The surface this nanobody covers is mostly helical, with a short stretch of strand alongside, and belongs to a GAF and ANTAR domain-containing protein from Aeromicrobium.

Target sequence: MTSRSQDPQPDPGIPDLTAKVSALSRDAAAQATITSVLCQLQAAVGAEHGGALMLGPGNRIESAEGSDAVVAHADALQAHLGEGPDLTLLEGGKSLLVSDTHSETRWPRWAEAVAELGLRSLVSVKLATRDHVLGSVNLYSSRPDAFGDDDREVAEDLARRAAVTVSASITARDLPAALDSRILVGQAQGIVMERFDLSNDEAFAVLLRHSQSTDTKLRTVAEQVVQEYSVPAESA

Starting nanobody: QVQLQESGGGLVQAGGSLRLSCAASGSVNSMSSMGWYRQAPGKQREFVAISLPDYTHYAGSVKGRFTISRDNAKNTVYLQMNSLEPEDTAVYYCNVYVGSQLYWGQGTQVTVSA

Predicted starting complex, target first:
């Protein structure tokens, strides 16, 4: 018996394209979720402008989204000036209220600059779950004193609830890469189990020991095992 | 991914003028914001000026004397410094904000003699 399988051979380019399209779809869904949350928060407090700053690895700002150009300017000014509500909020607290940027003293350079842009009041809220800070949202008005403690409380409550949805959307975006690794390791375990007549735990221990002894990531060891299994032994 | 090259520094007498240039290469575009910072010996780095699309902002100490401008076709930002004072003596750094990250140049020395 010389034939092992009649499975169709995929074009090397087609699996890469399919994976790329799937990843782009998940990125778009996560982005749409953040945009929807921003729109909901703006509507809840009657904010004319709004923006979201999202954190990535190491709690560094990874992305920024806004309703219009003036929000992007406020974000850029905060970055350049090294001061502002997001930077302060991400260090601690759940929300901030700025009654009037003309009289704001916590960030005098940032406040002066955004007042020149016509942004006169804001509420800022942290997007965080119990265990993880996702970012922050700023909600602006061209009028001083547009937001009060009631608005801050509504925004806090909505942001806390929205953070669960945003976190889930980010996890769904990132989960396929983690699942691919676990699937590959599971395949390698199955091959090792059959080849060496080992239990599931014993096969995993073999893979882990090899990974440690060769200073090679477990995913890479698993990938090698799967690739080696696919090559006919009698060709040697 | 972004590289910045400052030029135009030098020695000038008080009351004189200098024009600094900073050319950016890599992943920059007309929506990027570009700016200038300076650091005098023994002091912390301080903000000087920023150019955003359709908006500029200056530190109070240079407002009216310094002018920031940009040439988007060349991805170059300029700082025209007039009525220079000895207190303006510093290394001047260019920076750019793109992709939610701030990138810095190597700096150019400006020395204003009394």
């Amino acid at each position: 018996m010389t034939s092992r399988s009649q499975d169709p051979q995929p074009d090397p380019g087609i699996p890469d394209l399919t994976a790329k399209v799937s990843a782009l779809s998940r990125d778009a869904a996560a982005q749409a979720t953040i945009t929807s949350v921003l729109c909901q928060l703006q509507a809840a407090v009657g904010a004319e402008h709004g923006g979201a700053l999202m954190l990535g690895p190491g709690n560094r700002i990874e992305s920024a989204e806004g309703s219009d150009a003036v929000v992007a300017h406020a974000d850029a000014l905060q970055a350049h000036l090294g001061e502002g509500p997001d930077l302060t909020l991400l260090e601690g607290g759940k929300s901030l209220l700025v009654s009037d940027t003309h009289s704001e003293t916590r960030w005098p350079r940032w406040a002066e600059a955004v007042a020149e842009l016509g942004l006169r009041s804001l509420v800022s809220v942290k997007l965080a779950t119990r265990d993880h800070v996702l970012g922050s949202v700023n909600l602006y008005s061209s009028r001083p004193d547009a937001f009060g403690d009631d608005d801050r409380e509504v925004a806090e409550d909505l942001a806390r609830r929205a953070a669960v949805t945003v976190s889930a959307s980010i996890t769904a975006r990132d989960l396929p890469a983690a699942l691919d690794s676990r699937i590959l390791v599971g395949q390698a375990q199955g091959i090792v189990m059959e080849r060496f007549d080992l239990s599931n735990d014993e096969a995993f221990a073999v893979l882990l020991r090899h990974s440690q002894s060769t200073d090679t990531k477990l995913r890479t060891v698993a990938e090698q095992v799967v690739q080696e299994y696919s090559v006919p032994a009698e060709s040697a | 991914q972004v590289q910045l090259q400052e030029s135009g520094g030098g020695l000038v007498q008080a009351g004189g003028s200098l024009r600094l240039s900073c050319a950016a290469s890599g992943s920059v575009n007309s929506m990027s914001s570009m700016g200038w910072y300076r650091q005098a010996p023994g002091k912390q780095r301080e903000f000087v000026a920023i150019s955003l699309p359709d908006y500029t902002h200056y530190a109070g100490s240079v407002k009216g004397r310094f002018t920031i401008s940009r040439d988007n076709a060349k991805n170059t930002v300029y700082l025209q410094m007039n009525s220079l004072e000895p207190e303006d003596t510093a290394v001047y750094y260019c920076n750019v904000y793109v992709g939610s990250q701030l990138y810095w140049g190597q700096g150019t020395q400006v020395t204003v003699s009394a």

Residues are numbered sequentially along each chain, not by an antibody scheme. The target's helices present His73 to Leu81 and Arg109 to Leu117, and the strand runs from Arg60 to Ala64. All structures and effects described here are computed predictions for the interface, not measurements. The starting nanobody is the first running best.

What does p.Gln101Ser do in the binder's CDR3?

Prediction: Affinity decreases, and the complex cannot be placed reliably. Gln101 hydrogen-bonds to the backbone of target Ile61, which serine may be too short to reach.

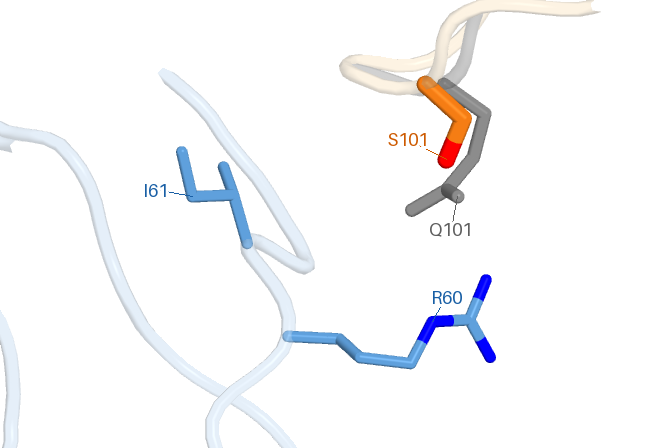
Binder p.Gln101Ser near target Arg60 and Ile61, with the old side chain gray, the new one orange and target residues blue. These views use one predicted model apiece and draw its polar contacts as dashes; the discussion ignores those that don't recur across predictions.

How does p.His57Tyr fare in CDR2?

Prediction: Affinity decreases sharply. His57 rests against target Glu112 and Ala113 and hydrogen-bonds to Glu116. The tyrosine candidate has no dependable pose, so its contacts cannot explain the loss.

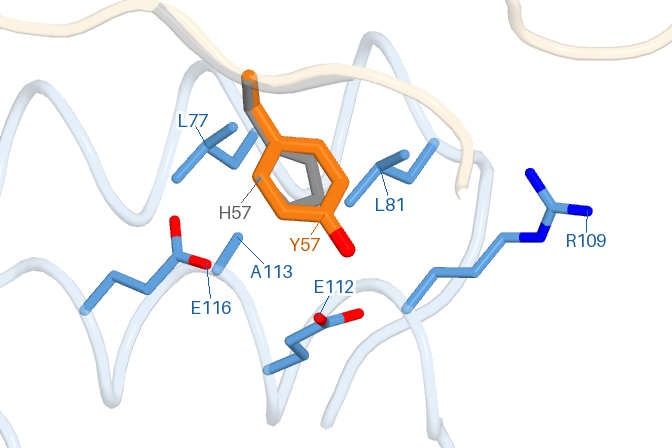
Binder p.His57Tyr, overlaid on the earlier pose, near target Glu112, Ala113 and Glu116.

And p.His57Phe, at the same position?

Prediction: A large increase in affinity makes this the running best. Phe57 gives up the hydrogen bond but keeps Glu112 and Ala113 and adds target Leu81 and Arg109. Binder Phe47 also reaches Arg109, and Ile50 reaches Leu81. The site seems to suit a nonpolar ring, with little tolerance for tyrosine's extra hydroxyl.

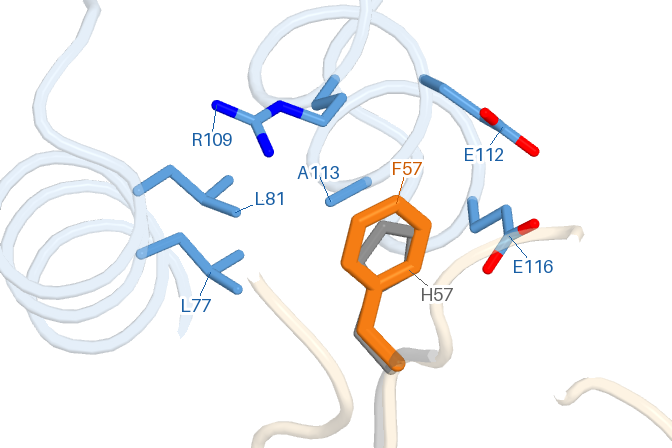
Binder p.His57Phe among target Leu81, Arg109, Glu112 and Ala113.

What follows from p.Leu102Tyr in CDR3?

Prediction: Affinity decreases steeply, and no trustworthy pose emerges. Leu102 lies against target His80, where several binder side chains converge, and a rigid ring may crowd them.

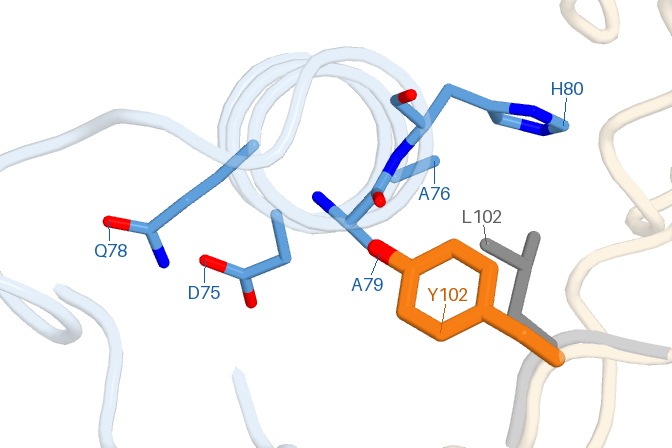
Binder p.Leu102Tyr, overlaid on the earlier pose, near target Ala79 and His80.

What about p.Ser33Val/p.Gln101Arg, in CDR1 and CDR3?

Prediction: The pair brings a large decrease in affinity and leaves the pose uncertain. Ser33 hydrogen-bonds to target His80 through both backbone and side chain, and valine lacks the hydroxyl. Arginine may also disturb Gln101's bond to target Ile61, so either substitution could be responsible.

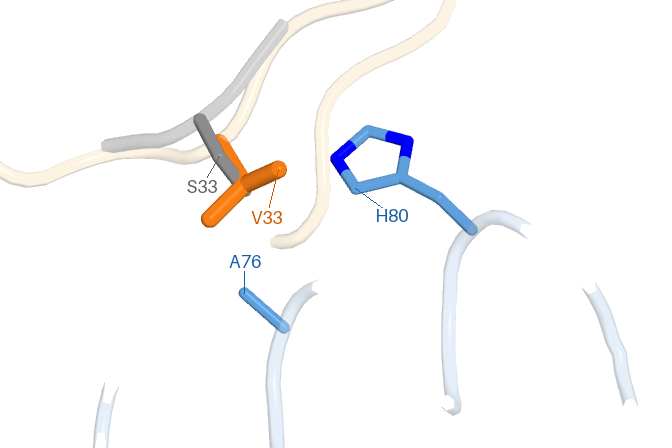
Binder p.Ser33Val, overlaid on the earlier pose, near target Ala76 and His80.

How does CDR3 respond to p.Ser100Tyr?

Prediction: Affinity decreases greatly. Ser100 touches target Ile61 and Ser63 and hydrogen-bonds to the backbone of Ala64. With no reliable pose for the tyrosine candidate, the cause is unclear.

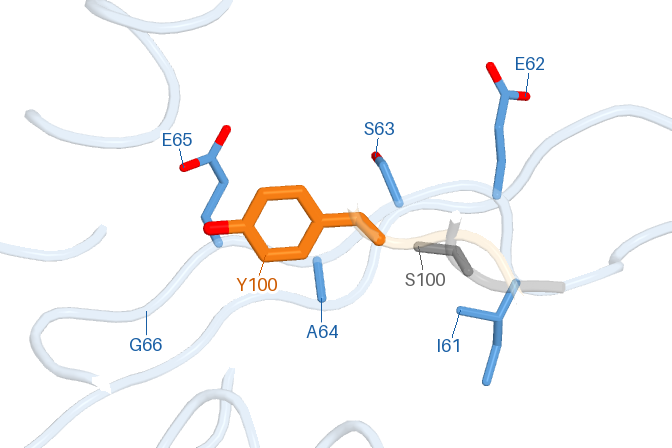
Binder p.Ser100Tyr beside target Ile61 to Gly66.

What happens with p.Tyr55Phe/p.Ser100Tyr, which also alters CDR2?

Prediction: Affinity increases, and the pair joins the running best. Phe55 loses tyrosine's contact with target Ala113 and its hydrogen bonds to Ala113 and Glu116, but stays against Leu77, Glu116 and Leu117. Tyr100 spreads along target Ile61 to Ala64, keeping the backbone bond. Elsewhere, binder Phe57 gains Glu116, while Gln101 loses its bond to Ile61.

Since p.Ser100Tyr alone lowers predicted affinity, its effect depends on position 55. Phe55 is not tested alone, so whether Tyr100 adds anything remains open.

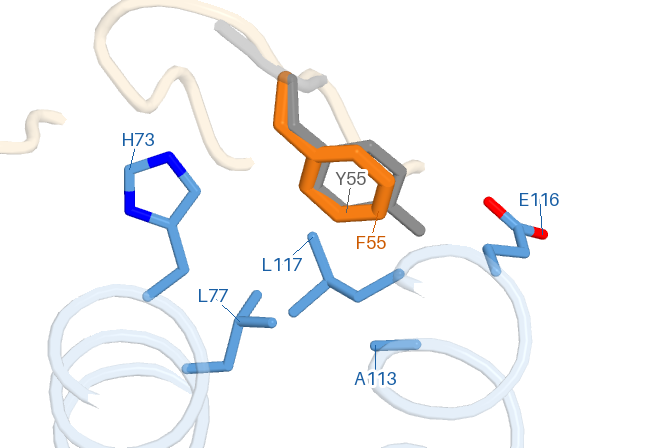
Binder p.Tyr55Phe near target Leu77, Ala113, Glu116 and Leu117.

Does p.Ser32Asn in CDR1 make a difference?

Prediction: Affinity increases, so Asn32 is carried forward. Neither residue touches the target consistently, though binder Pro53 picks up packing against target His73. An indirect effect on loop shape is possible, but the contacts do not establish it.

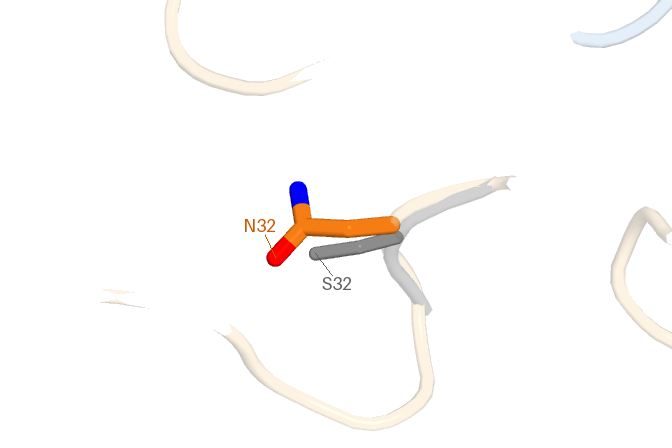
Binder p.Ser32Asn, with no target residue close enough to be drawn.

What is the effect of p.Phe57Ile in CDR2?

Prediction: There is a large decrease in affinity. Phe57 spans target Leu81, Arg109, Glu112, Ala113 and Glu116, whereas isoleucine reaches only Ala113. Binder Ser33 also loses its packing and backbone bond with His80, and Phe55 leaves Leu77. Being nonpolar is apparently not enough without the ring's breadth.

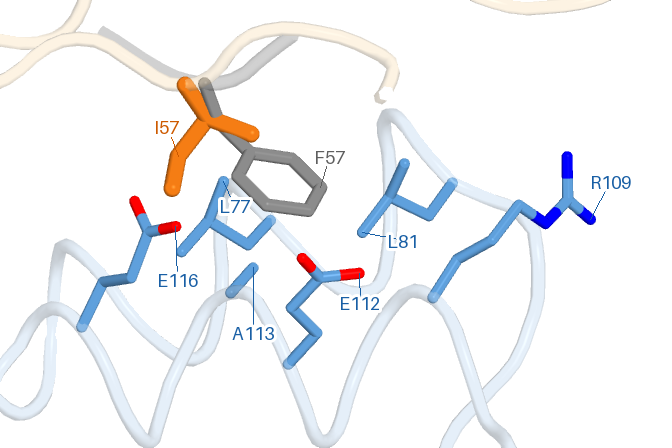
Binder p.Phe57Ile among target Leu81, Arg109, Glu112, Ala113 and Glu116.

Where does p.Gly35Leu/p.Phe57Tyr lead?

Prediction: Affinity decreases markedly, with no settled pose. Gly35 in CDR1 only grazes target His80, and leucine may not fit there. Tyrosine at 57 has already lowered predicted affinity alone, so the leucine's share is unknown.

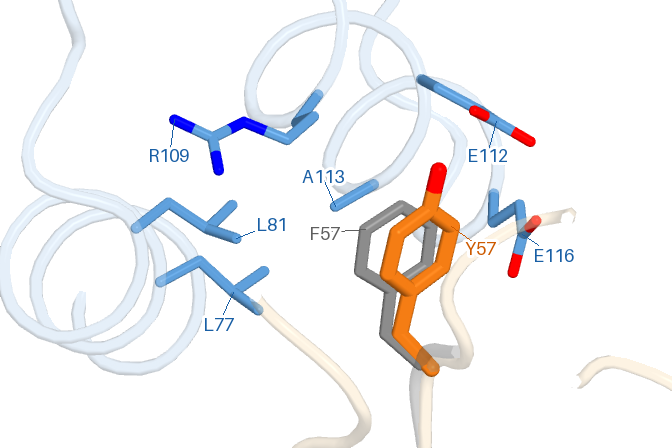
Binder p.Phe57Tyr, overlaid on the earlier pose, near target Leu81, Arg109 and Glu112.

How about p.Thr56Ile/p.Asn95Arg, in CDR2 and CDR3?

Prediction: Affinity decreases, and the nanobody docks differently. Asn95 hydrogen-bonds to target His80, but Arg95 bonds to the backbone of target Ala43 and Ala44. Position 56 trades a faint contact with target Glu116 for one with Arg161. Arginine may be too long for the original site, though neither substitution is isolated.

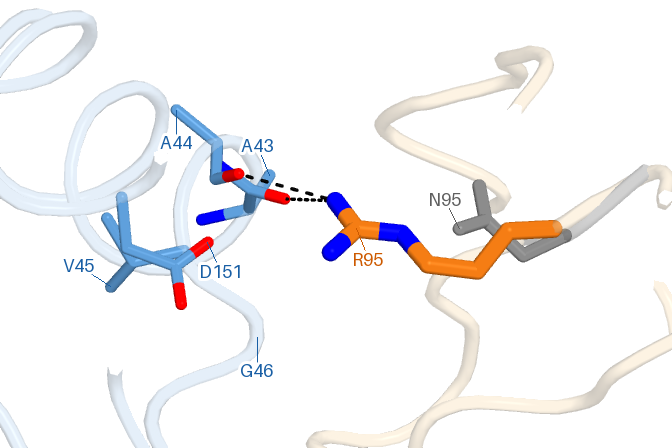
Binder p.Asn95Arg near target Ala43 and Ala44, with the old binder overlaid on the new pose.

What does CDR3 make of p.Tyr97Phe/p.Leu102Met?

Prediction: Affinity decreases by a wide margin. Phe97 keeps tyrosine's contacts with target Ala76, Ala79 and His80, and Met102 adds Ala79 to leucine's contact with His80. However, binder Ser33 loses its packing and backbone bond with His80, and Tyr100 loses Glu62. Together, these mild substitutions may shift their neighbors.

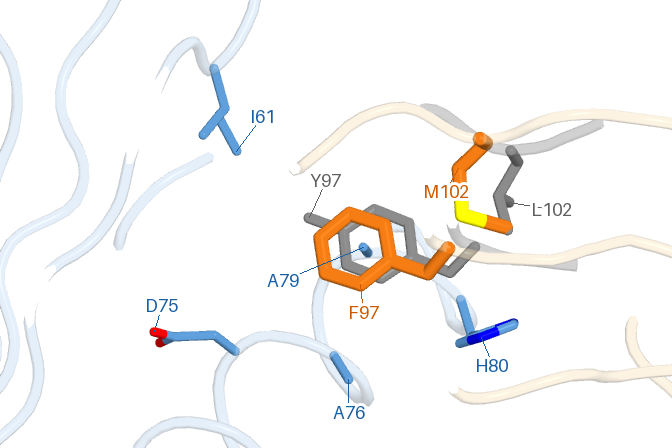
Binder p.Tyr97Phe/p.Leu102Met near target Ala76, Ala79 and His80.

What comes of p.Gly35His in CDR1?

Prediction: Affinity decreases sharply, and the pose is unreliable. Histidine adds bulk where glycine just brushes target His80. As with the leucine candidate, lack of room is a plausible cause.

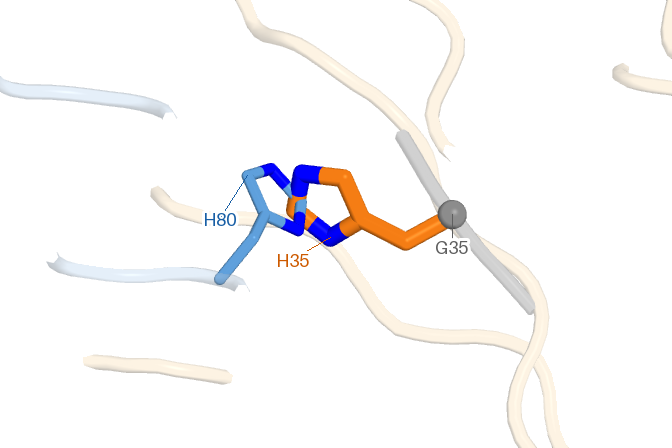
Binder p.Gly35His, overlaid on the earlier pose, beside target His80.

How does p.Phe55Trp play out in CDR2?

Prediction: The decrease in affinity is large. Trp55 keeps phenylalanine's contacts with target Leu77, Glu116 and Leu117 and adds Ala113, but binder Phe57 loses Leu81 and Arg109. The bigger ring appears to displace its neighbor.

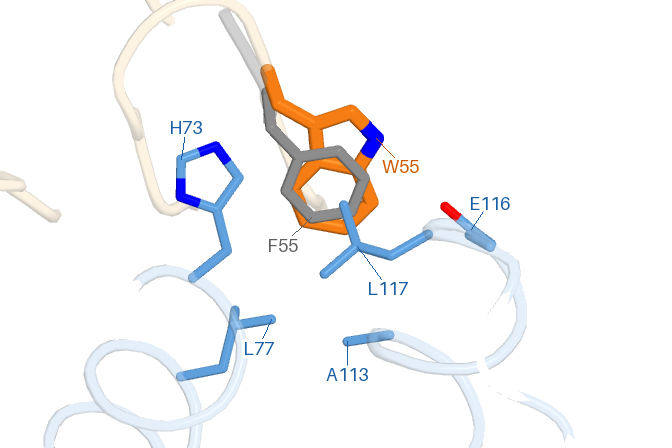
Binder p.Phe55Trp near target Leu77, Ala113, Glu116 and Leu117.

The best design overall carries p.Ser32Asn/p.Tyr55Phe/p.His57Phe/p.Ser100Tyr. Its interface is modelled confidently, and its predicted affinity is far above that of the start.

Final nanobody: QVQLQESGGGLVQAGGSLRLSCAASGSVNSMNSMGWYRQAPGKQREFVAISLPDFTFYAGSVKGRFTISRDNAKNTVYLQMNSLEPEDTAVYYCNVYVGYQLYWGQGTQVTVSA

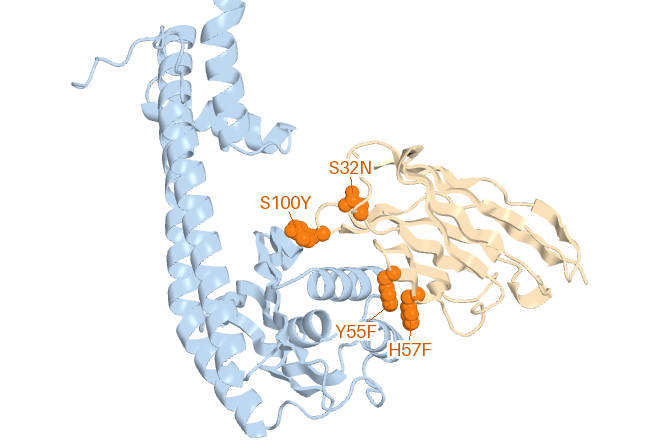
The final complex, with the target pale blue, the binder pale orange and side chains that differ from the start as orange spheres.

The predictions favor a binder built around target His80, with hydrogen bonds from Ser33, Tyr37 and Asn95 and packing from Ile50, Tyr97 and Leu102. They favor nonpolar cover for target Leu77, Leu81 and Leu117, supplied by binder Phe47, Ile50, Leu52 and the phenylalanines at 55 and 57. At the edges, binder Pro53 meets target His73, Lys63 forms a salt bridge with Glu116, and Tyr100 lines the strand, tolerated here in company with Phe55. Asn32 is favored despite making no steady contact.

The predictions disfavor tyrosine or isoleucine at 57, tryptophan at 55, and added bulk near His80 at 35 or 102. They also suggest keeping Ser33, Asn95, Tyr97 and Gln101, although only Gln101 is changed on its own.